The target is a bacterial Bro-N domain-containing protein.

Target sequence: MRRTLHNSEWWFAIVDIVAVLTDSIDPAGYVKDIRRRDAELSKGWGQIATPLWIETPGGKQKANCANTEGIFRIIQSIPSPKAEPFKRWLARVGYEWLQEIEDPELATKRTRALYKAKGYSNNWIEKRMRQEILITLRTKESRPCNLSSRP

Starting minibinder sequence: MSEYERLVREAFEEAGFDEETYREYFDDILRDLEEADEDGEFDDEELRDIIFYFMFNYIILEGAARR

Folding the sequences together gives this model.
């Protein structure tokens, strides 16, 4: 198991992610292959991958790690059939985000469901969702400056 | 077999995760999906999006962290 906390976020060993998504017997070689074939992934590798020390039952190991954002970028470059449904899912998430900008009710529905799955109470969820609605209304009250996502 | 169980099974099959090999993940996802939709408000496509959220977090991230 290879993950570590870095900057208050979980970072995962890239080869382990690739192994799950490809069933490759050589995940390190697979990573080299996708970097060779995807020039933009290779150019941006330093922004995606960070060498980190990971604690394992056998001791500390150093591995190239990525956070969730980096993992999503890597998934886009994996041609395996196993990765394809996740690519489609990520595209749908992006589409839903654009719809949520125009219809806050959609955002409330999905967010509520995920909070329930995490075990938050309905009372807590209702309070949290009310707070987010108020923040949205205050942002619209301030004249739109084309970059209203500051807070 | 419940509608939720069918949808989780279909998602596992689509992503190539053998249900028996990943039994604990399957059962956890099914339980959490049923809890997420306890009010019955989501259609099948919305439920599939939630299932893939759980598959990504439980199998891809947690599974990679295990092996």
């Amino acid at each position: 198991m290879r993950r570590t906390l870095h900057n208050s976020e979980w970072w995962f060993a890239i080869v382990d992610i690739v192994a799950v998504l490809t069933d490759s017997i050589d995940p390190a070689g697979y990573v080299k292959d996708i970097r060779r074939r995807d020039a933009e992934l290779s150019k941006g590798w330093g922004q995606i991958a960070t060498p980190l020390w990971i604690e394992t039952p056998g001791g500390k190991q150093k591995a190239n790690c990525a956070n969730t954002e980096g993992i999503f970028r890597i998934i886009q470059s994996i041609p395996s059939p196993k990765a394809e449904p996740f690519k489609r899912w990520l595209a749908r998430v992006g589409y839903e985000w654009l719809q949520e900008i125009e219809d806050p009710e959609l955002a409330t529905k999905r967010t509520r469901a995920l909070y329930k799955a995490k075990g938050y109470s309905n009372n807590w969820i209702e309070k949290r969702m009310r707070q987010e609605i108020l923040i949205t209304l205050r942002t619209k009250e301030s004249r739109p400056c084309n970059l209203s996502s500051r807070p | 077999m419940s509608e939720y169980e069918r949808l989780v099974r279909e998602a596992f099959e689509e992503a190539g995760f053998d249900e028996e090999t990943y039994r604990e993940y399957f059962d956890d996802i099914l339980r959490d999906l049923e809890e997420a939709d306890e009010d019955g408000e989501f259609d099948d496509e919305e439920l599939r999006d939630i299932i893939f959220y759980f598959m990504f977090n439980y199998i891809i991230l947690e599974g990679a962290a295990r092996r």

All structures and outcomes described here were computed by a model, and none was measured in an experiment.

The first mutant changed the binder's alanine 15 to threonine. This alanine, in helix 1, only grazed the target's Lys82, Pro85 and Phe86. Computed binding went up, and the mutant became the reference, the design on which further substitutions were made. Thr15 rested against Pro85 and Phe86, so its slightly larger side chain probably filled space that alanine had left open.

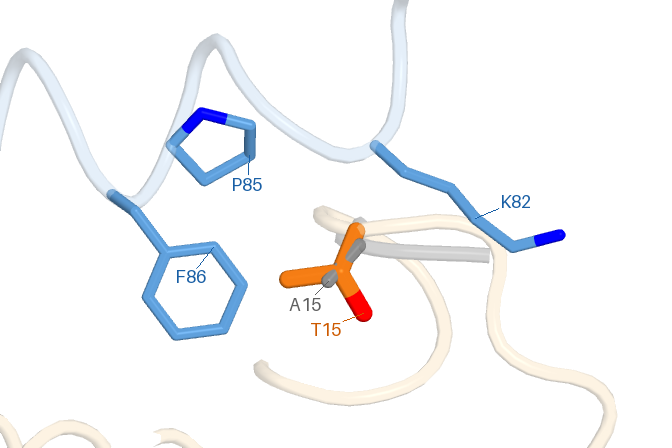
Alanine 15 to threonine near the target's Lys82, Pro85 and Phe86, with the old side chain gray, the new one orange and target residues blue. The close-ups each come from a single predicted structure, whose polar contacts are dashed; some don't hold up in repeat predictions, and the text doesn't count them.

Next came threonine 15 to methionine with phenylalanine 52 to tyrosine. Both original residues lay against the target's Pro85 and Phe86, and Phe52, in helix 3, also met Trp89. The calculation strongly disfavored the pair and could not place the binder reliably. A longer side chain or an added hydroxyl may have crowded this shared patch.

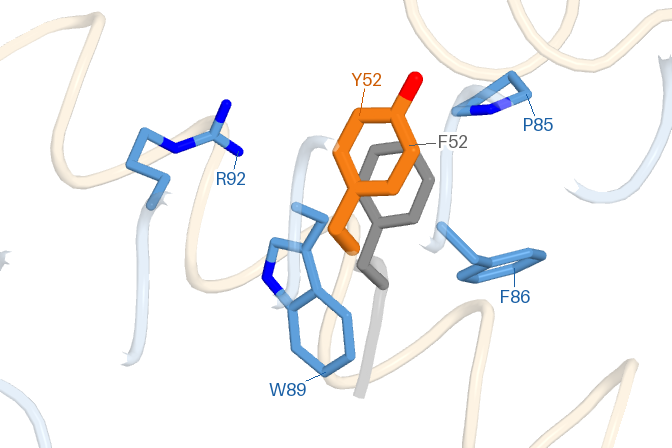
Phenylalanine 52 to tyrosine, with the target's Pro85, Phe86, Trp89 and Arg92.

Phenylalanine 17 to tryptophan was paired with glutamate 45 to histidine. From the loop after helix 1, Phe17 reached the target's Val20, Lys82 and Phe86, while Glu45 skimmed Arg92. The mutant ranked worse. Trp17 lost Val20, and although His45 hydrogen-bonded to Arg92, the binder's Asp49 lost its salt bridge to that arginine. Either substitution could have been responsible.

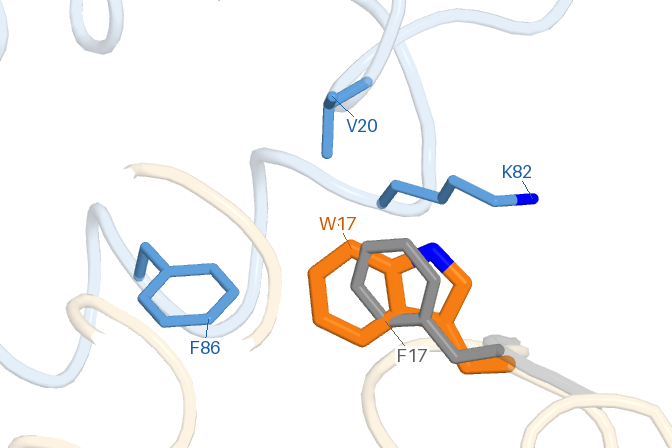
Phenylalanine 17 to tryptophan, with the target's Val20, Lys82 and Phe86.

Another mutant combined phenylalanine 52 to glutamine with phenylalanine 54 to methionine, replacing rings that sat on the target's Pro85, Phe86 and Trp89 and on its Ala117, respectively. Computed binding fell steeply, and no dependable bound arrangement emerged. A polar glutamine on a hydrophobic patch was a plausible cause, though it was not tested alone.

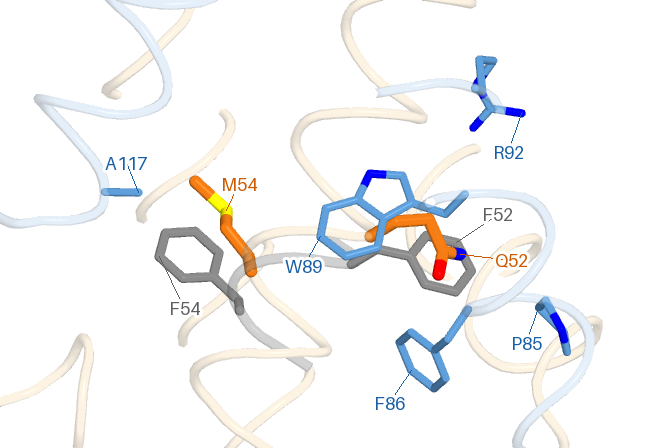
Phenylalanine 52 to glutamine and phenylalanine 54 to methionine, with the target's Pro85, Phe86, Trp89, Arg92 and Ala117.

Phenylalanine 56 to glutamate altered a helix 3 residue nestled among the target's Thr68, Ile71, Phe72, Ile75, Phe86 and Trp89. This was predicted to impair binding severely. The binder's position became uncertain, probably because burying a charge in so oily a pocket is costly.

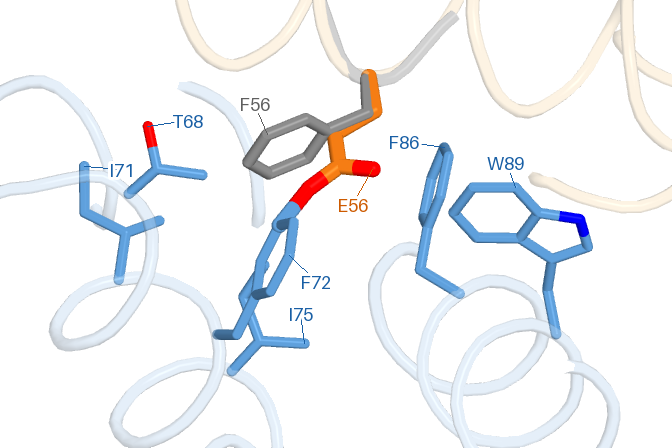
Phenylalanine 56 to glutamate, with the target's Thr68, Ile71, Phe72, Ile75, Phe86 and Trp89.

Farther along helix 3, glutamate 62 to valine replaced a residue that in the reference only brushed the target's Met1. Computed binding went down. Valine made the same faint contact, while the binder's distant Glu41 lost its salt bridge to the target's Arg112. The local contacts offered no explanation, though valine's poor fit to helices may have mattered.

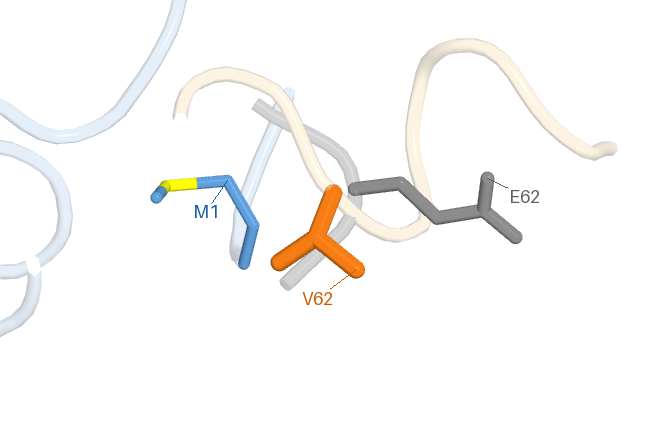
Glutamate 62 to valine, with the target's Met1.

Phenylalanine 52 to tyrosine returned, now with leucine 61 to alanine. Phe52 covered the target's Pro85, Phe86 and Trp89, and Leu61 leaned on its Phe12. The pair was predicted to weaken binding. Both new residues kept those partners, but the binder's Ala64 and Arg67 came away from the target's Asp16 and Ala19. The smaller alanine may have loosened that end of the helix. Since Tyr52 allowed a defined complex here, it probably did not cause the earlier collapse by itself.

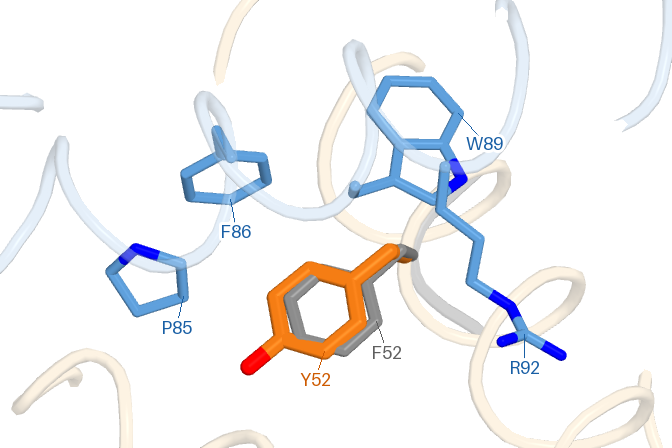
Phenylalanine 52 to tyrosine, with the target's Pro85, Phe86, Trp89 and Arg92.

Phenylalanine 52 to leucine was then tried with isoleucine 60 to leucine. Beside the patch held by Phe52, Ile60 contacted the target's Ile17, Leu21 and Phe86. This mutant ranked far worse. Leu52 no longer reached the target's Pro85, and Leu60 traded Ile17 for Val20. Both remained hydrophobic, which suggested that shape mattered at one or both sites.

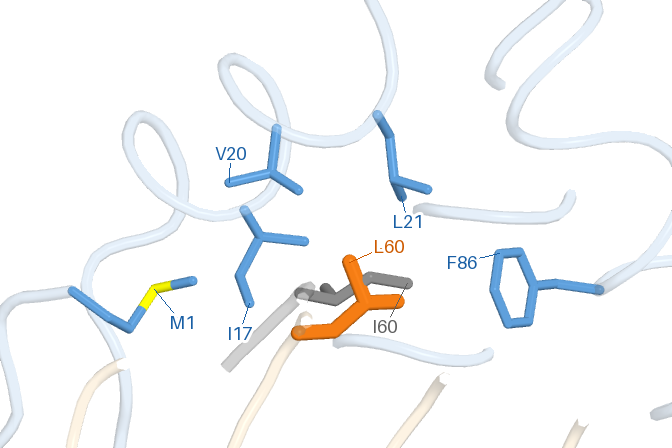
Isoleucine 60 to leucine, with the target's Met1, Ile17, Val20, Leu21 and Phe86.

In helix 2, alanine 36 to glutamate changed a residue resting on the target's Lys116. Computed binding stayed about level, and the reference was kept. Glu36 lay against the same lysine without forming a salt bridge, so the added charge apparently brought little.

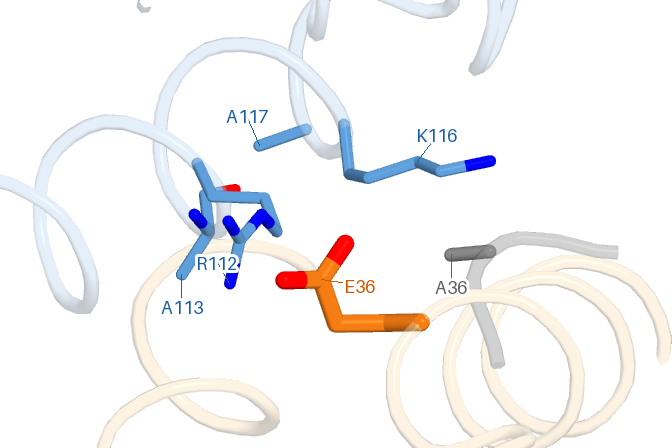
Alanine 36 to glutamate, with the target's Arg112, Ala113, Lys116 and Ala117.

Arginine 66 to methionine affected a residue near the binder's C-terminus that had only glancing contact with the target's Met1. It was disfavored by the calculation. Met66 found no lasting partner, but so small a change in contacts did not explain the result.

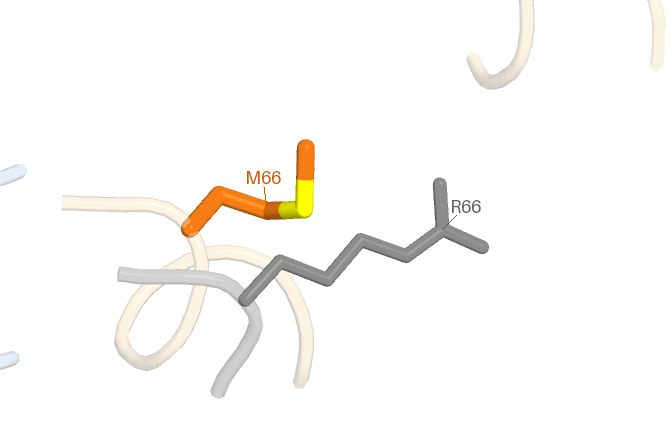
Arginine 66 to methionine, with no target residue near enough to be drawn.

Glycine 16 to tryptophan came with glutamate 45 to histidine. The loop glycine hardly met the target's Lys82, and Glu45 was similarly marginal at Arg92. Computed binding dropped. Trp16 gained contact with the target's Pro81 and Lys82, while His45 stayed peripheral. The loop may have needed glycine's flexibility, although His45, present in two disfavored mutants, was also a suspect.

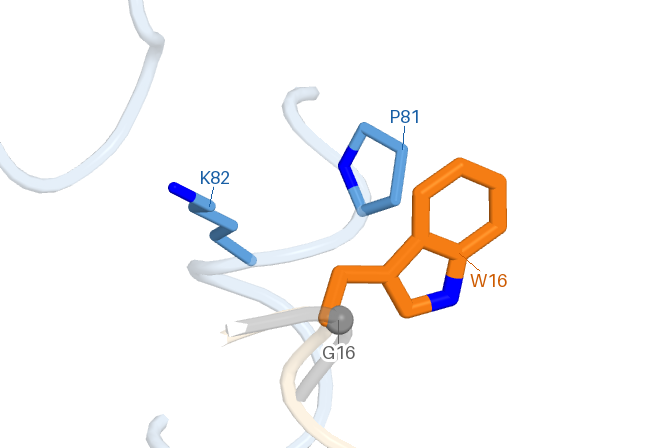
Glycine 16 to tryptophan, with the target's Pro81 and Lys82.

Alanine 36 to glycine removed the methyl group that lay against the target's Lys116. The substitution was predicted to impair binding, and glycine scarcely reached the lysine. Because alanine and glutamate both served here, the position seemed to need a side chain that touched Lys116 and supported the helix.

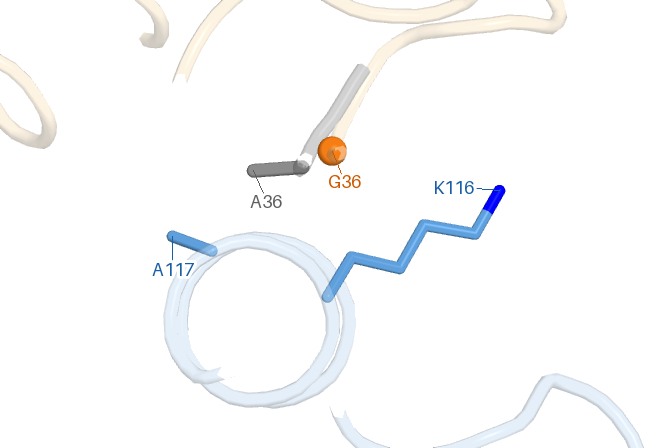
Alanine 36 to glycine, with the target's Lys116 and Ala117.

Leucine 61 to tyrosine put a ring where leucine had met the target's Phe12. The calculation disfavored it heavily. Tyr61 kept Phe12, reached the target's Ile17 and Ile71, and hydrogen-bonded to Thr68, but the binder's Phe56 lost its own contact with Thr68. The larger residue may have gained partners at the expense of its neighbor's fit.

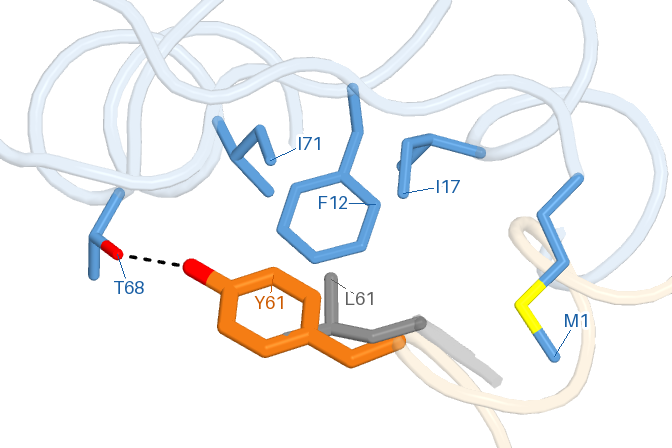
Leucine 61 to tyrosine, with the target's Met1, Phe12, Ile17, Thr68 and Ile71.

Glutamate 41 to aspartate shortened a loop residue that formed salt bridges with the target's Arg112 and Lys116. The ranking was essentially unchanged, so the reference stayed. Asp41 made a backbone hydrogen bond to the target's Lys109 instead, suggesting that those particular bridges were dispensable.

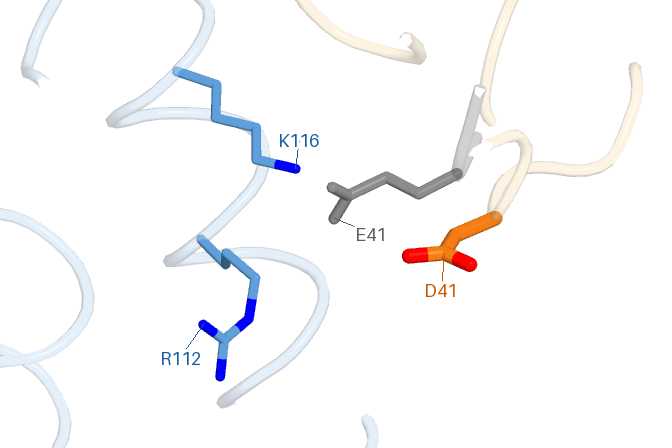
Glutamate 41 to aspartate, with the target's Arg112 and Lys116.

Glutamate 41 to leucine took the charge away from the same partner of Arg112 and Lys116. Computed binding went down. Leucine made the same backbone bond as aspartate, so the difference probably lay in having an acid near this basic stretch of the target, even without a direct bridge.

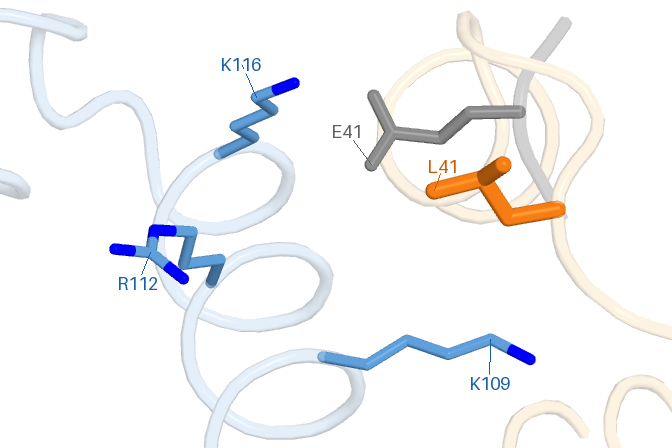
Glutamate 41 to leucine, with the target's Lys109, Arg112 and Lys116.

Phenylalanine 56 to methionine revisited the target pocket running from Thr68 and Ile71 to Trp89. The mutant ranked worse. Met56 held on to Phe72, Ile75, Phe86 and Trp89 but lost Thr68 and Ile71. Unlike glutamate, it preserved a defined complex, yet the slender chain apparently filled the pocket less well than a ring.

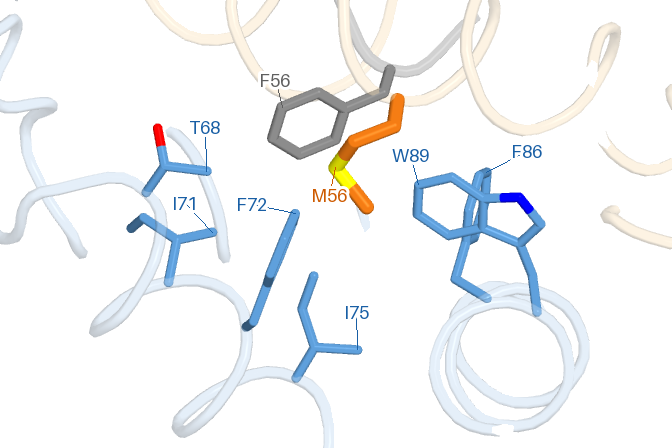
Phenylalanine 56 to methionine, with the target's Thr68, Ile71, Phe72, Ile75, Phe86 and Trp89.

Threonine 15 to tryptophan was combined with phenylalanine 42 to aspartate. Thr15 sat on the target's Pro85 and Phe86, and Phe42, in the loop before helix 3, on Ala113 and Lys116. Binding was predicted to weaken greatly, with no trustworthy placement of the binder. Excess bulk at 15 would fit the methionine result, but losing the ring at 42 could equally have been the cause.

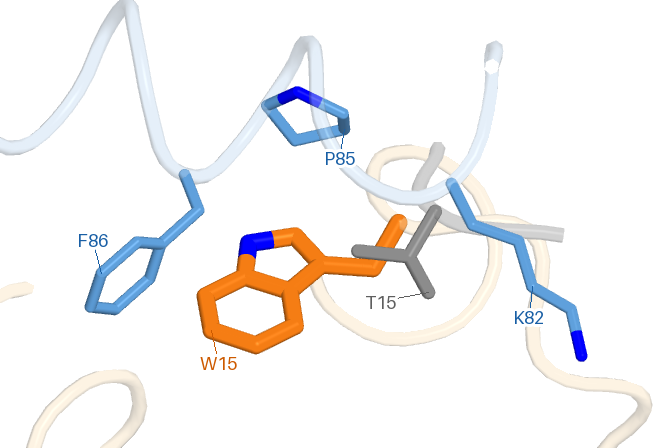
Threonine 15 to tryptophan, with the target's Lys82, Pro85 and Phe86.

Glutamate 38 to proline and aspartate 39 to tyrosine changed adjacent loop residues. Glu38 had no regular target partner, while Asp39 formed a salt bridge with the target's Lys116 and a hydrogen bond with Asn122. The pair was predicted to improve binding and became the new reference. Neither new residue consistently touched the target, and the binder's Tyr53 shifted from the target's Ala117 to Leu114. Proline may have stiffened the loop, but the contacts did not explain the gain.

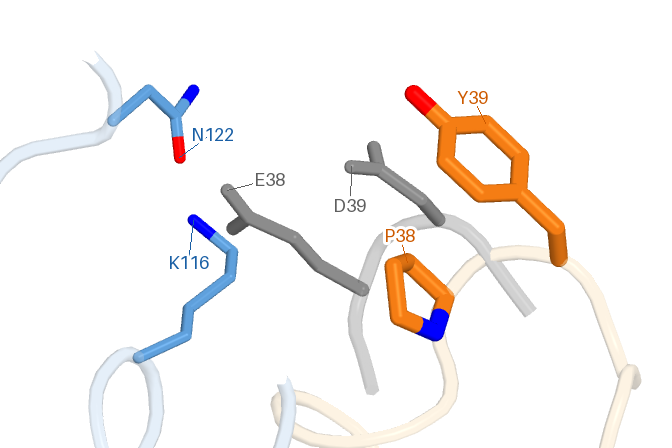
Glutamate 38 to proline and aspartate 39 to tyrosine, with the target's Lys116 and Asn122.

On that background, phenylalanine 54 to leucine was joined by asparagine 57 to glutamate, both in helix 3. Phe54 rested on the target's Ala117, and Asn57 had no persistent contact. Computed binding rose, and both substitutions were kept. Leu54 only grazed Ala117 and Glu57 gained no partner, so the benefit may have come from within the binder, as both new residues favor helices more than those they replaced.

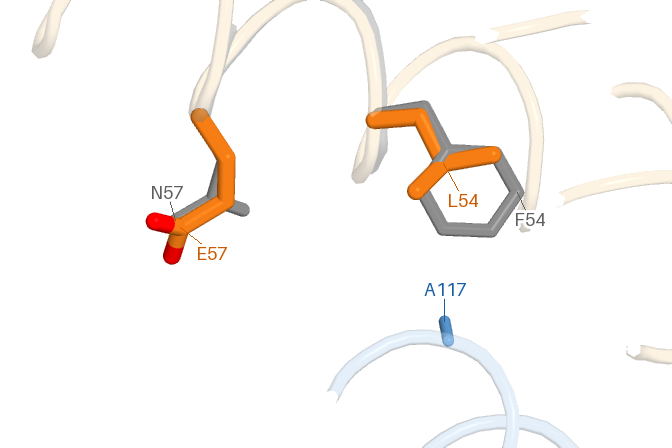
Phenylalanine 54 to leucine and asparagine 57 to glutamate, with the target's Ala117.

That mutant was the best overall. Carrying Thr15, Pro38, Tyr39, Leu54 and Glu57, it ranked far better than the starting design and had a confidently predicted interface.

Final sequence: MSEYERLVREAFEETGFDEETYREYFDDILRDLEEADPYGEFDDEELRDIIFYLMFEYIILEGAARR

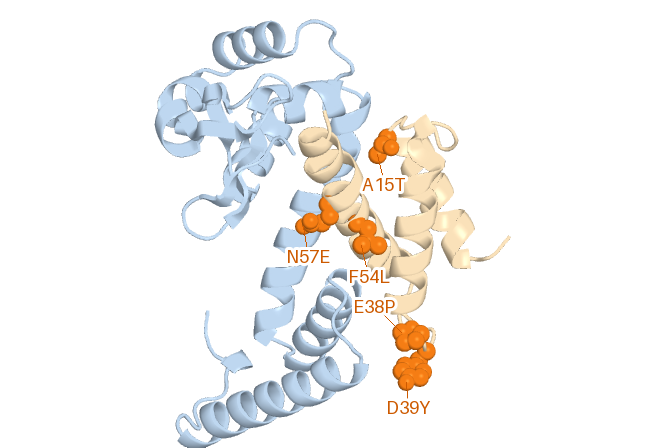
The final complex, with the target pale blue, the binder pale orange and side chains that differ from the start shown as orange spheres.

Taken together, the predictions favored a closely fitted hydrophobic face on the binder's helix 3. Phe56 filled the target pocket around Ile71, Phe72 and Trp89, Phe52 covered Pro85, Phe86 and Trp89, and the aliphatic Ile60 and Leu61 met Leu21 and Phe12, respectively. A modest threonine at binder position 15 helped cover Pro85 and Phe86, with Phe17 alongside. Near the target's basic stretch from Lys109 to Lys116, the favored designs kept a ring at 42, an acid at 41 and a helix-friendly side chain at 36.

The calculation argued against a charge or a slimmer chain at 56, tyrosine at 61, glycine at 36 and leucine at 41. With less certainty, because they came in pairs, it also disfavored bulky residues at 15 to 17 and replacements for Phe52. Extra contacts alone did not ensure better computed binding, and some predicted gains came from residues that hardly touched the target.